# Editing a minibinder against a Lachnospiraceae DUF3969 family protein

Target, a DUF3969 family protein from Lachnospiraceae (possibly one domain of it): MKIENICFKTNEVDTKILLINIIGVLVAIKEKKMSIEEAEKFIFSPYFIQKVKESCDEEQLIDILERGCEIEDIESLLPDRLEYNVQILIDKTLNLLGLLEKKEEDFWI

Starting design, a 69-residue minibinder: QSVEELLRMIEEVIAEFEDPREKERGERALRFARRFKKEGSSEEDIKKLLRRALKKVQSMLEKERAAQQ

Folding the sequences together gives this model.
């Protein structure tokens, strides 16, 4: 299942659903239940970021996605900082999620 | 090897990539390294990171060339 099938309605990104998915992937990386390579194939790709930019101007969301694409570079170039940086991204993503307006509709219906 | 020399060496390896996706991955690593340099780290820490980045892009190029045979 492609992430855009979950996070988009009529080519418009649902920011809250996207943030929930980003949080899930980041925690899975932190807990070593998902590889960084798998996360790149799922959500942290230049293709997906471009799709999000086409429907969303939220700079914080775009920055979170771009930083997610750099996790592999942190692992290879600054391994001592990997856990810290993944946690920073989790905290940023949670903060942005908490700033969003409450949704009145069910996500899946 | 100076910081500028290491940066140039990394750029030269990235220029050898044929696959645009691998080239973008190398360029992303280079942009990450440049941002790390601006964060005020010591010259020795910057050189250590750049040596790792050079080794990384060289390994990526070697794998690309092997996959094309």
């Amino acid at each position: 299942m492609k992430i855009e099938n979950i996070c988009f309605k009529t080519n418009e990104v649902d920011t809250k659903i996207l943030l929930i998915n980003i949080i899930g992937v980041l925690v899975a990386i932190k807990e070593k239940k998902m590889s960084i390579e798998e996360a790149e194939k799922f959500i942290f790709s230049p293709y997906f970021i471009q799709k999000v930019k086409e429907s969303c101007d939220e700079e914080q969301l775009i920055d979170i996605l771009e930083r997610g694409c750099e996790i592999e570079d942190i692992e290879s170039l600054l391994p001592d900082r990997l856990e810290y940086n993944v946690q920073i991204l989790i905290d940023k993503t949670l903060n942005l999620l908490g700033l969003l307006e409450k949704k009145e509709e069910d996500f899946w219906i | 090897q100076s910081v500028e020399e290491l940066l140039r060496m990394i750029e030269e390896v990235i220029a050898e990539f044929e696959d645009p996706r691998e080239k973008e991955r190398g360029e992303r690593a280079l942009r990450f390294a440049r941002r790390f340099k601006k964060e005020g780290s010591s010259e020795e820490d910057i050189k250590k990171l750049l040596r790792r980045a050079l080794k990384k892009v060289q390994s990526m190029l070697e794998k690309e060339r092997a996959a094309q045979q």

The site was mostly helical, with an acidic patch (target E40, E70, E72 and D73) beside a hydrophobic one (target I74, L77 and L78). Binder R25, R28 and R35 on helix 2 and K56 on helix 3 formed salt bridges with the acids. Binder F32 and F36 on helix 2, with L49, R52 and A53 on helix 3, covered the hydrophobic patch.

Every structure and binding outcome here was computed, not measured. Each candidate was built on the baseline, the best design up to that point, and compared with it.

## Candidate 1: R35Y

R35Y was scored against the baseline, and its predicted binding was judged far worse. Binder R35 had formed a salt bridge with target E70, despite lying near the like-charged target R67. Tyrosine found no stable partner, and binder R28 and A53 lost some packing. The salt bridge probably outweighed any repulsion.

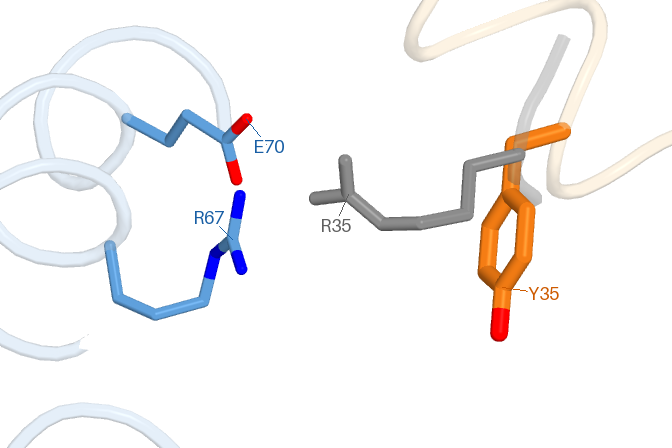
R35Y beside target R67 and E70, with the old side chain gray, the new one orange and target residues blue. These views use one predicted model apiece and draw its polar contacts as dashes; only those that persist from model to model count as bonds in the text.

## Candidate 2: F36M

Our model estimated that F36M greatly diminished binding. Binder F36 had rested against target L78, but with methionine the complex could not be placed reliably. A flexible chain may be a poor substitute for a rigid ring here, even when both are hydrophobic.

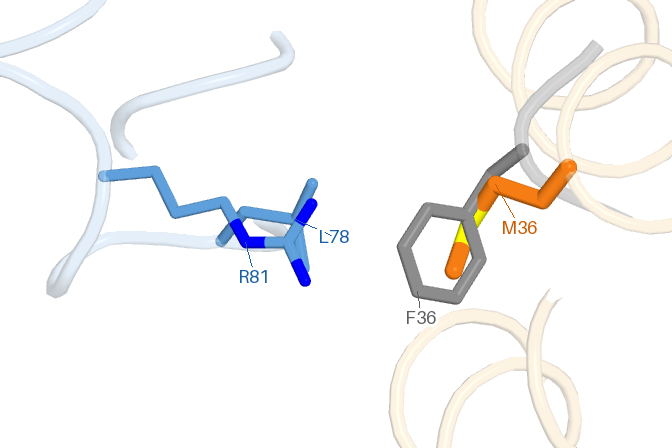
F36M laid onto the earlier design's pose, with target L78 and R81.

## Candidate 3: F32Y and F36L

Modelled with the target, the F32Y and F36L variant seemed a much weaker binder. Binder F32 had contacted target D73, I74, L77 and L78, and F36 had shared L78. No convincing arrangement survived. The added hydroxyl at 32, the lost ring at 36, or both could have been responsible.

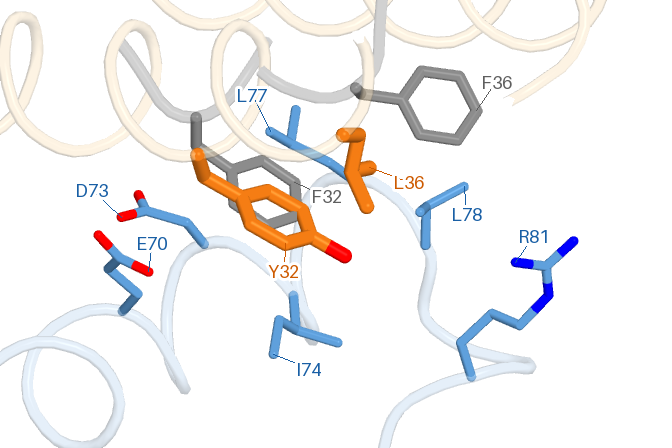
F32Y and F36L with target E70, D73, I74, L77, L78 and R81.

## Candidate 4: R28L and K56R

Predicted binding after R28L and K56R was far weaker. Binder R28 had paired with target E40, E72 and D73 and hydrogen-bonded to the C69 backbone; leucine only leaned on target E66. Binder R56 kept the lysine's salt bridge to target D73 but lost E72 and S76. The whole binder shifted, breaking its R25 salt bridges too, and neither edit could be blamed alone.

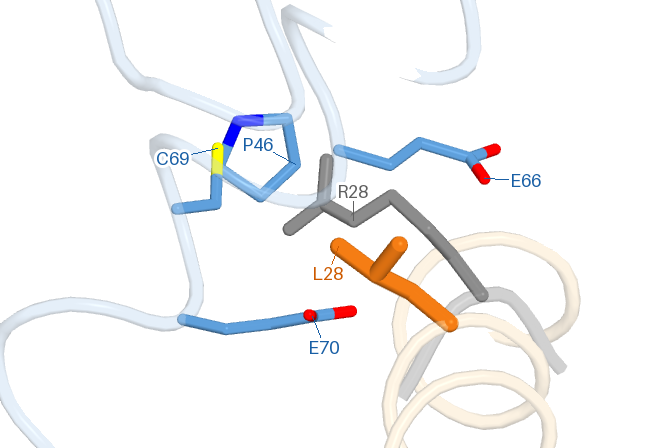
R28L near target P46, E66, C69 and E70, with the old binder laid onto the new pose.

## Candidate 5: R25M

The computed verdict was that R25M sharply weakened binding. Binder R25, on helix 2, had formed salt bridges with target E40 and E72, and the methionine variant had no dependable binding mode. Positive charge facing these acids probably mattered.

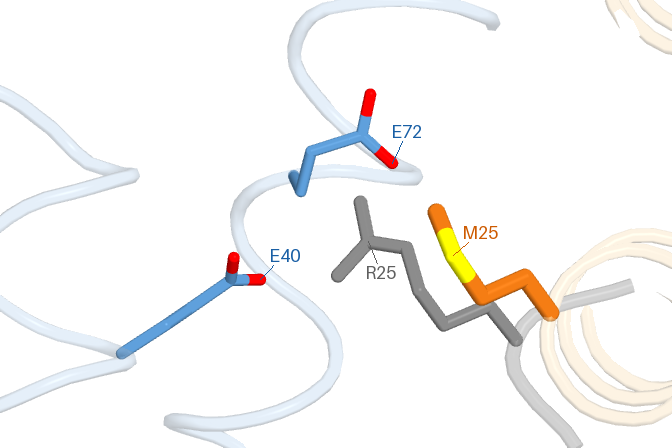
R25M with target E40 and E72.

## Candidate 6: F36Y and G40M

F36Y with G40M appeared to improve predicted binding. Binder Y36 preserved the packing on target L78 and added a hydrogen bond to target R81, while binder F32 gained contact with target E70 and binder K56 with L77. Binder position 40, in a loop, made no lasting contact as glycine or methionine. The hydroxyl offered the more visible explanation, but the edits were not separated. Both entered the baseline.

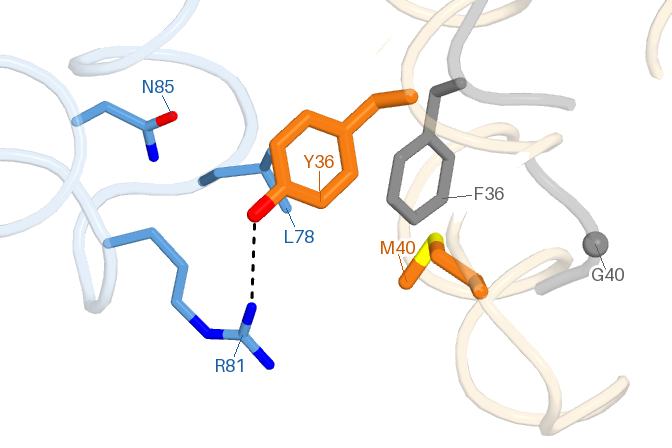
F36Y and G40M with target L78, R81 and N85.

## Candidate 7: V3I and M40I

When V3I with M40I was compared with the new baseline, its modelled binding came out far worse, with no reliable placement on the target. Neither binder V3, in helix 1, nor M40 had consistently touched the target, so the contacts did not explain this. An effect on the binder's own fold was possible.

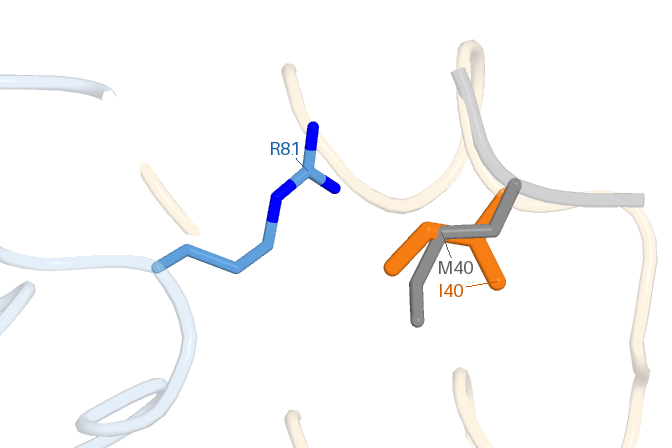
M40I with target R81.

## Candidate 8: R28L and F32Y

The model estimated that R28L with F32Y cut binding severely. Binder R28 had engaged target C69, E70, E72 and D73, while F32 had stretched from target E70 to L78. With both replaced, the binder found no credible position. Either the lost charge or the bulkier, more polar ring could have contributed.

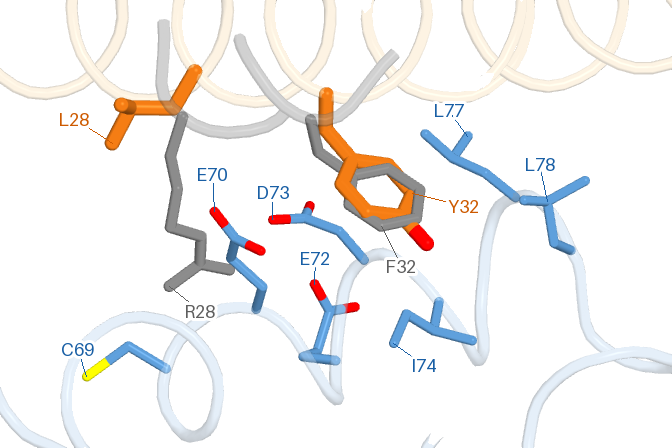
F32Y and R28L with target C69, E70, E72, D73, I74, L77 and L78.

## Candidate 9: F32E

In the modelled complex, F32E looked like a far weaker binder, and its position was uncertain. The edit put a negative charge where binder F32 had touched target E70 and D73 as well as I74, L77 and L78. Repulsion from the acids and the cost of burying a carboxylate were both plausible causes.

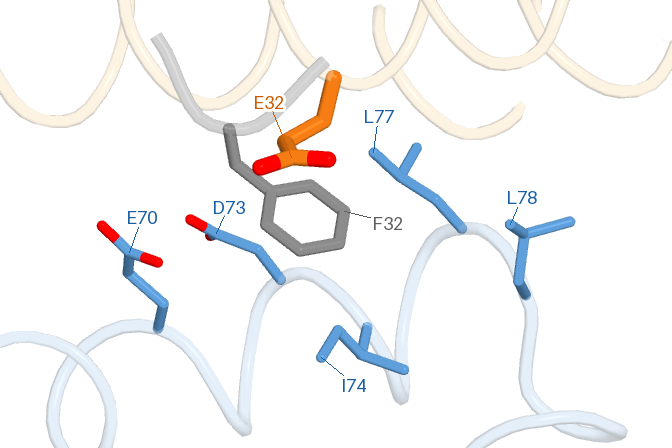
F32E with target E70, D73, I74, L77 and L78.

## Candidate 10: R25K and K37M

Expected binding after R25K and K37M was about the same. In this baseline, binder R25 paired only with target E72, and lysine did not hold that bridge. Binder position 37, also on helix 2, had no regular partner before or after. Unlike methionine at 25, lysine kept the charge, which may have sufficed, although the backgrounds differed. Neither edit was kept.

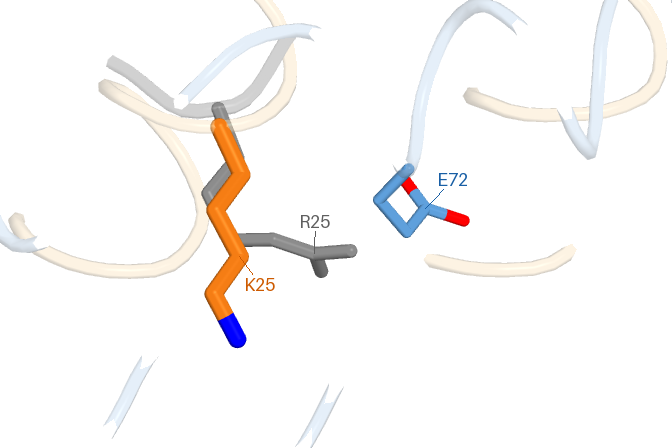
R25K with target E72.

## Candidate 11: R52W

The prediction was that R52W weakened binding substantially. Binder R52 had hydrogen-bonded to the backbone of target L77 and lain against L77 and P79. Tryptophan only grazed target S76 and L77. Its rigid ring apparently could not reproduce arginine's combination of reach, packing and hydrogen bonding.

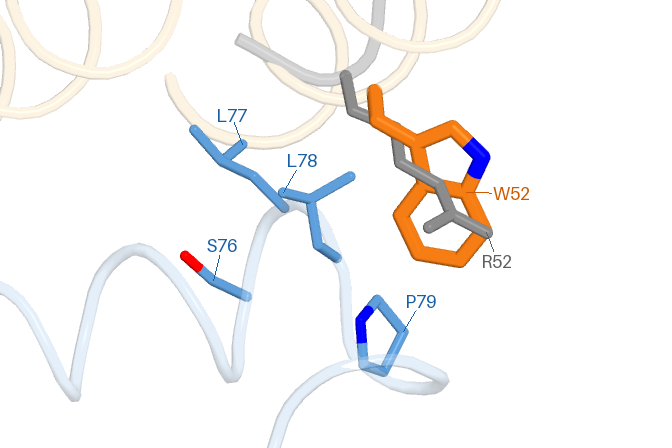
R52W with target S76, L77, L78 and P79.

## Candidate 12: R28F

R28F appeared to impair modelled binding badly. Phenylalanine packed against target P46, E66 and C69, giving up the arginine's backbone hydrogen bond to C69 and its salt bridges to E72 and D73. Binder R25 picked up D73, but binder A53 and K56 lost packing on target L77 and S76, respectively. The new contacts seemed poor compensation for the polar network.

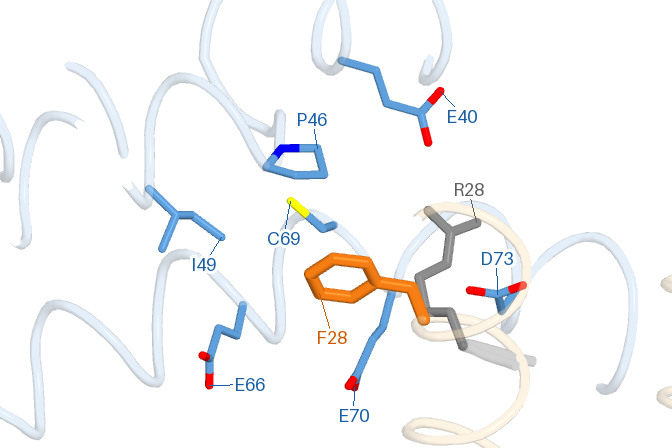
R28F with target E40, P46, I49, E66, C69, E70 and D73.

## Candidate 13: A53L

Set against the baseline, A53L was judged roughly equivalent in predicted binding. Leucine touched target L77 just as binder A53 had, while binder K56 lost its contact with that residue. The extra bulk seemed only to redistribute the packing, and alanine stayed.

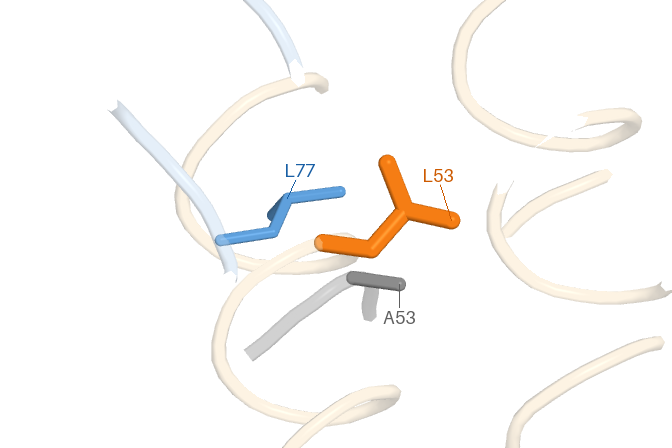
A53L with target L77.

## Candidate 14: R28L

Our model estimated that R28L alone greatly reduced binding, leaving no trustworthy complex. Leucine could supply neither the salt bridges from binder R28 to target E72 and D73 nor its hydrogen bond to the C69 backbone. This edit might therefore have accounted for candidates 4 and 8, though that did not clear K56R or F32Y.

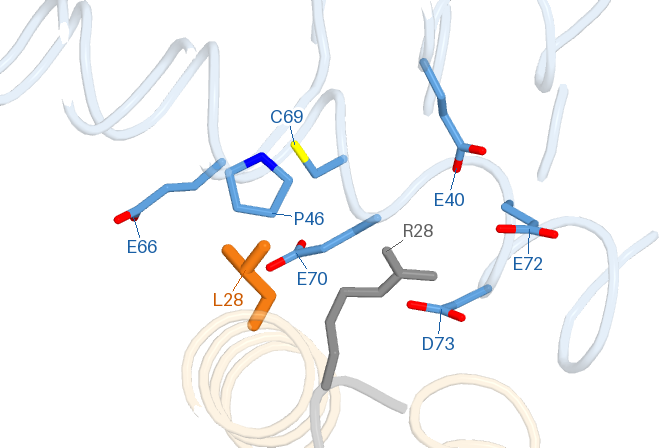
R28L with target E40, P46, E66, C69, E70, E72 and D73.

## Candidate 15: A29V and K56N

The A29V and K56N variant, modelled on the target, was seemingly a much weaker binder. Position 29 on binder helix 2 merely brushed target D73 and L77 as either residue. Binder N56 kept the hydrogen bond to target S76 but lost the salt bridges to E72 and D73 and the packing on S76 and L77. Losing the long, charged lysine was the likelier cause, though it was not isolated.

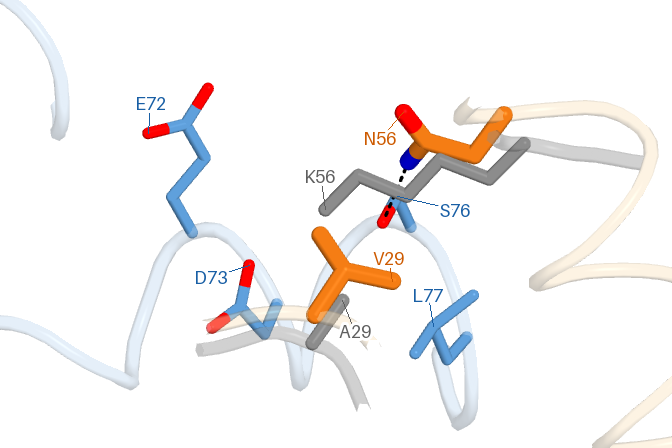
K56N and A29V with target E72, D73, S76 and L77.

## Candidate 16: R28Y

Computed binding after R28Y was weaker. Like phenylalanine, tyrosine settled against target P46, E66 and C69 without the arginine's polar bonds, and binder R25 again reached target D73. Here binder A53 and K56 kept their packing, perhaps explaining the milder loss. No uncharged replacement tried at 28 matched arginine.

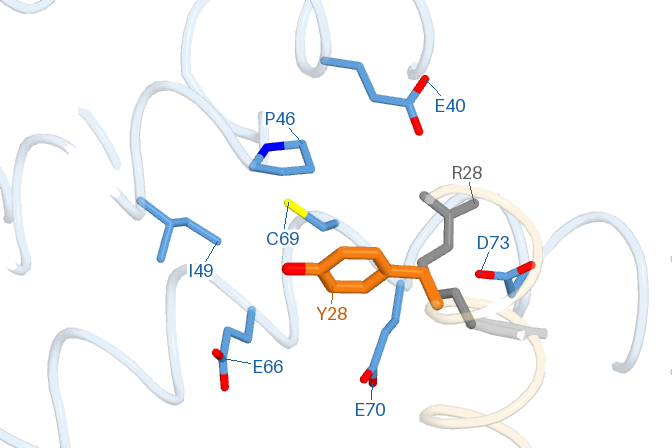
R28Y with target E40, P46, I49, E66, C69, E70 and D73.

## Candidate 17: F32V

The model's estimate was that F32V strengthened binding. Binder V32 stayed against target E70 and D73 but no longer reached I74, L77 or L78, while binder Y36 gained packing on target R81. A compact nonpolar side chain may have let the helix seat better without introducing glutamate's charge. F32V joined the baseline.

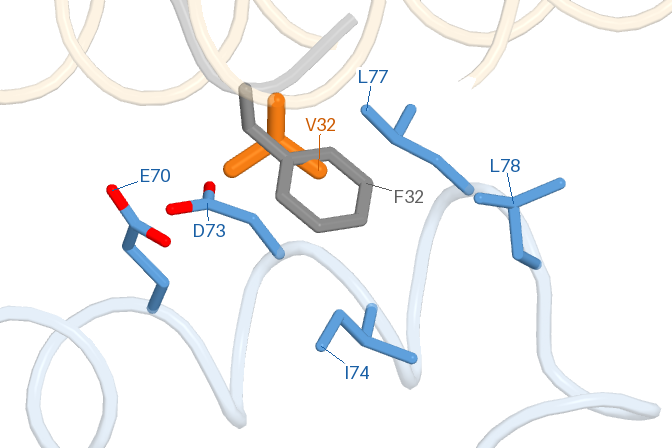
F32V with target E70, D73, I74, L77 and L78.

## Candidate 18: V32A and E39D

V32A with E39D appeared to impair predicted binding heavily. Alanine made only glancing contact with target E70 and D73, where binder V32 had packed. Binder E39, on helix 2, had formed a salt bridge with target R81, which the shorter aspartate lost. Both side chains probably fell short of their partners, but their separate costs were unknown.

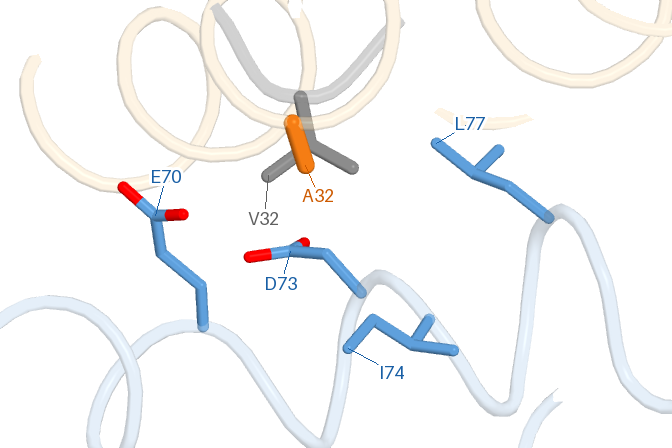
V32A with target E70, D73, I74 and L77.

## The final design

Candidate 17 was the best overall. It carried F32V, F36Y and G40M, had a confidently modelled interface and was predicted to bind better than the start.

Final sequence: QSVEELLRMIEEVIAEFEDPREKERGERALRVARRYKKEMSSEEDIKKLLRRALKKVQSMLEKERAAQQ

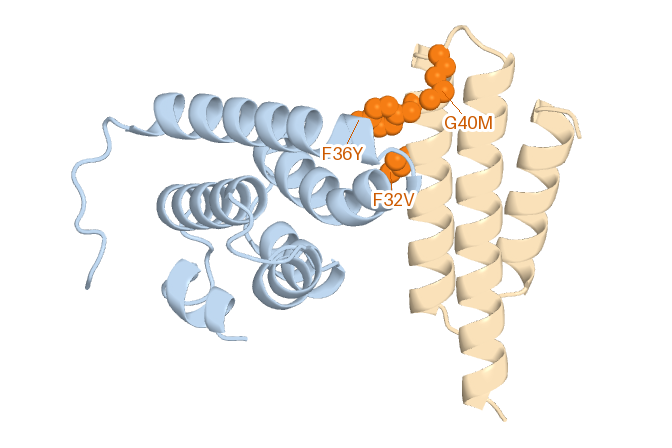
The final complex, with the target pale blue, the binder pale orange and side chains that differ from the start as orange spheres.

## What this target wants from a binder

The predictions favored long, positively charged side chains facing the acidic patch. Binder R28 had the clearest support, linking target E72, D73 and the C69 backbone. Binder R35 paired with target E70, and binder K56 with E72 and D73, although 56 was never edited alone. Position 25 seemed to prefer a positive charge, even without a steady contact in the final complex.

Around target L77 and L78, the models favored packing from binder L49, A53 and R52, with R52 also bonding to the L77 backbone. Valine was the best residue tried at binder 32, despite touching less of the target than phenylalanine. An aromatic ring suited binder 36: in the final model, Y36 packed on target L78 and R81 and hydrogen-bonded to N85, while binder E39 paired with R81.

The predictions argued against uncharged replacements for binder R25, R28 and R35, glutamate at 32, methionine at 36 and tryptophan at 52. Shortening 32, 39 or 56 further was suspect on the evidence of paired edits only, and extra bulk at 53 brought no predicted gain.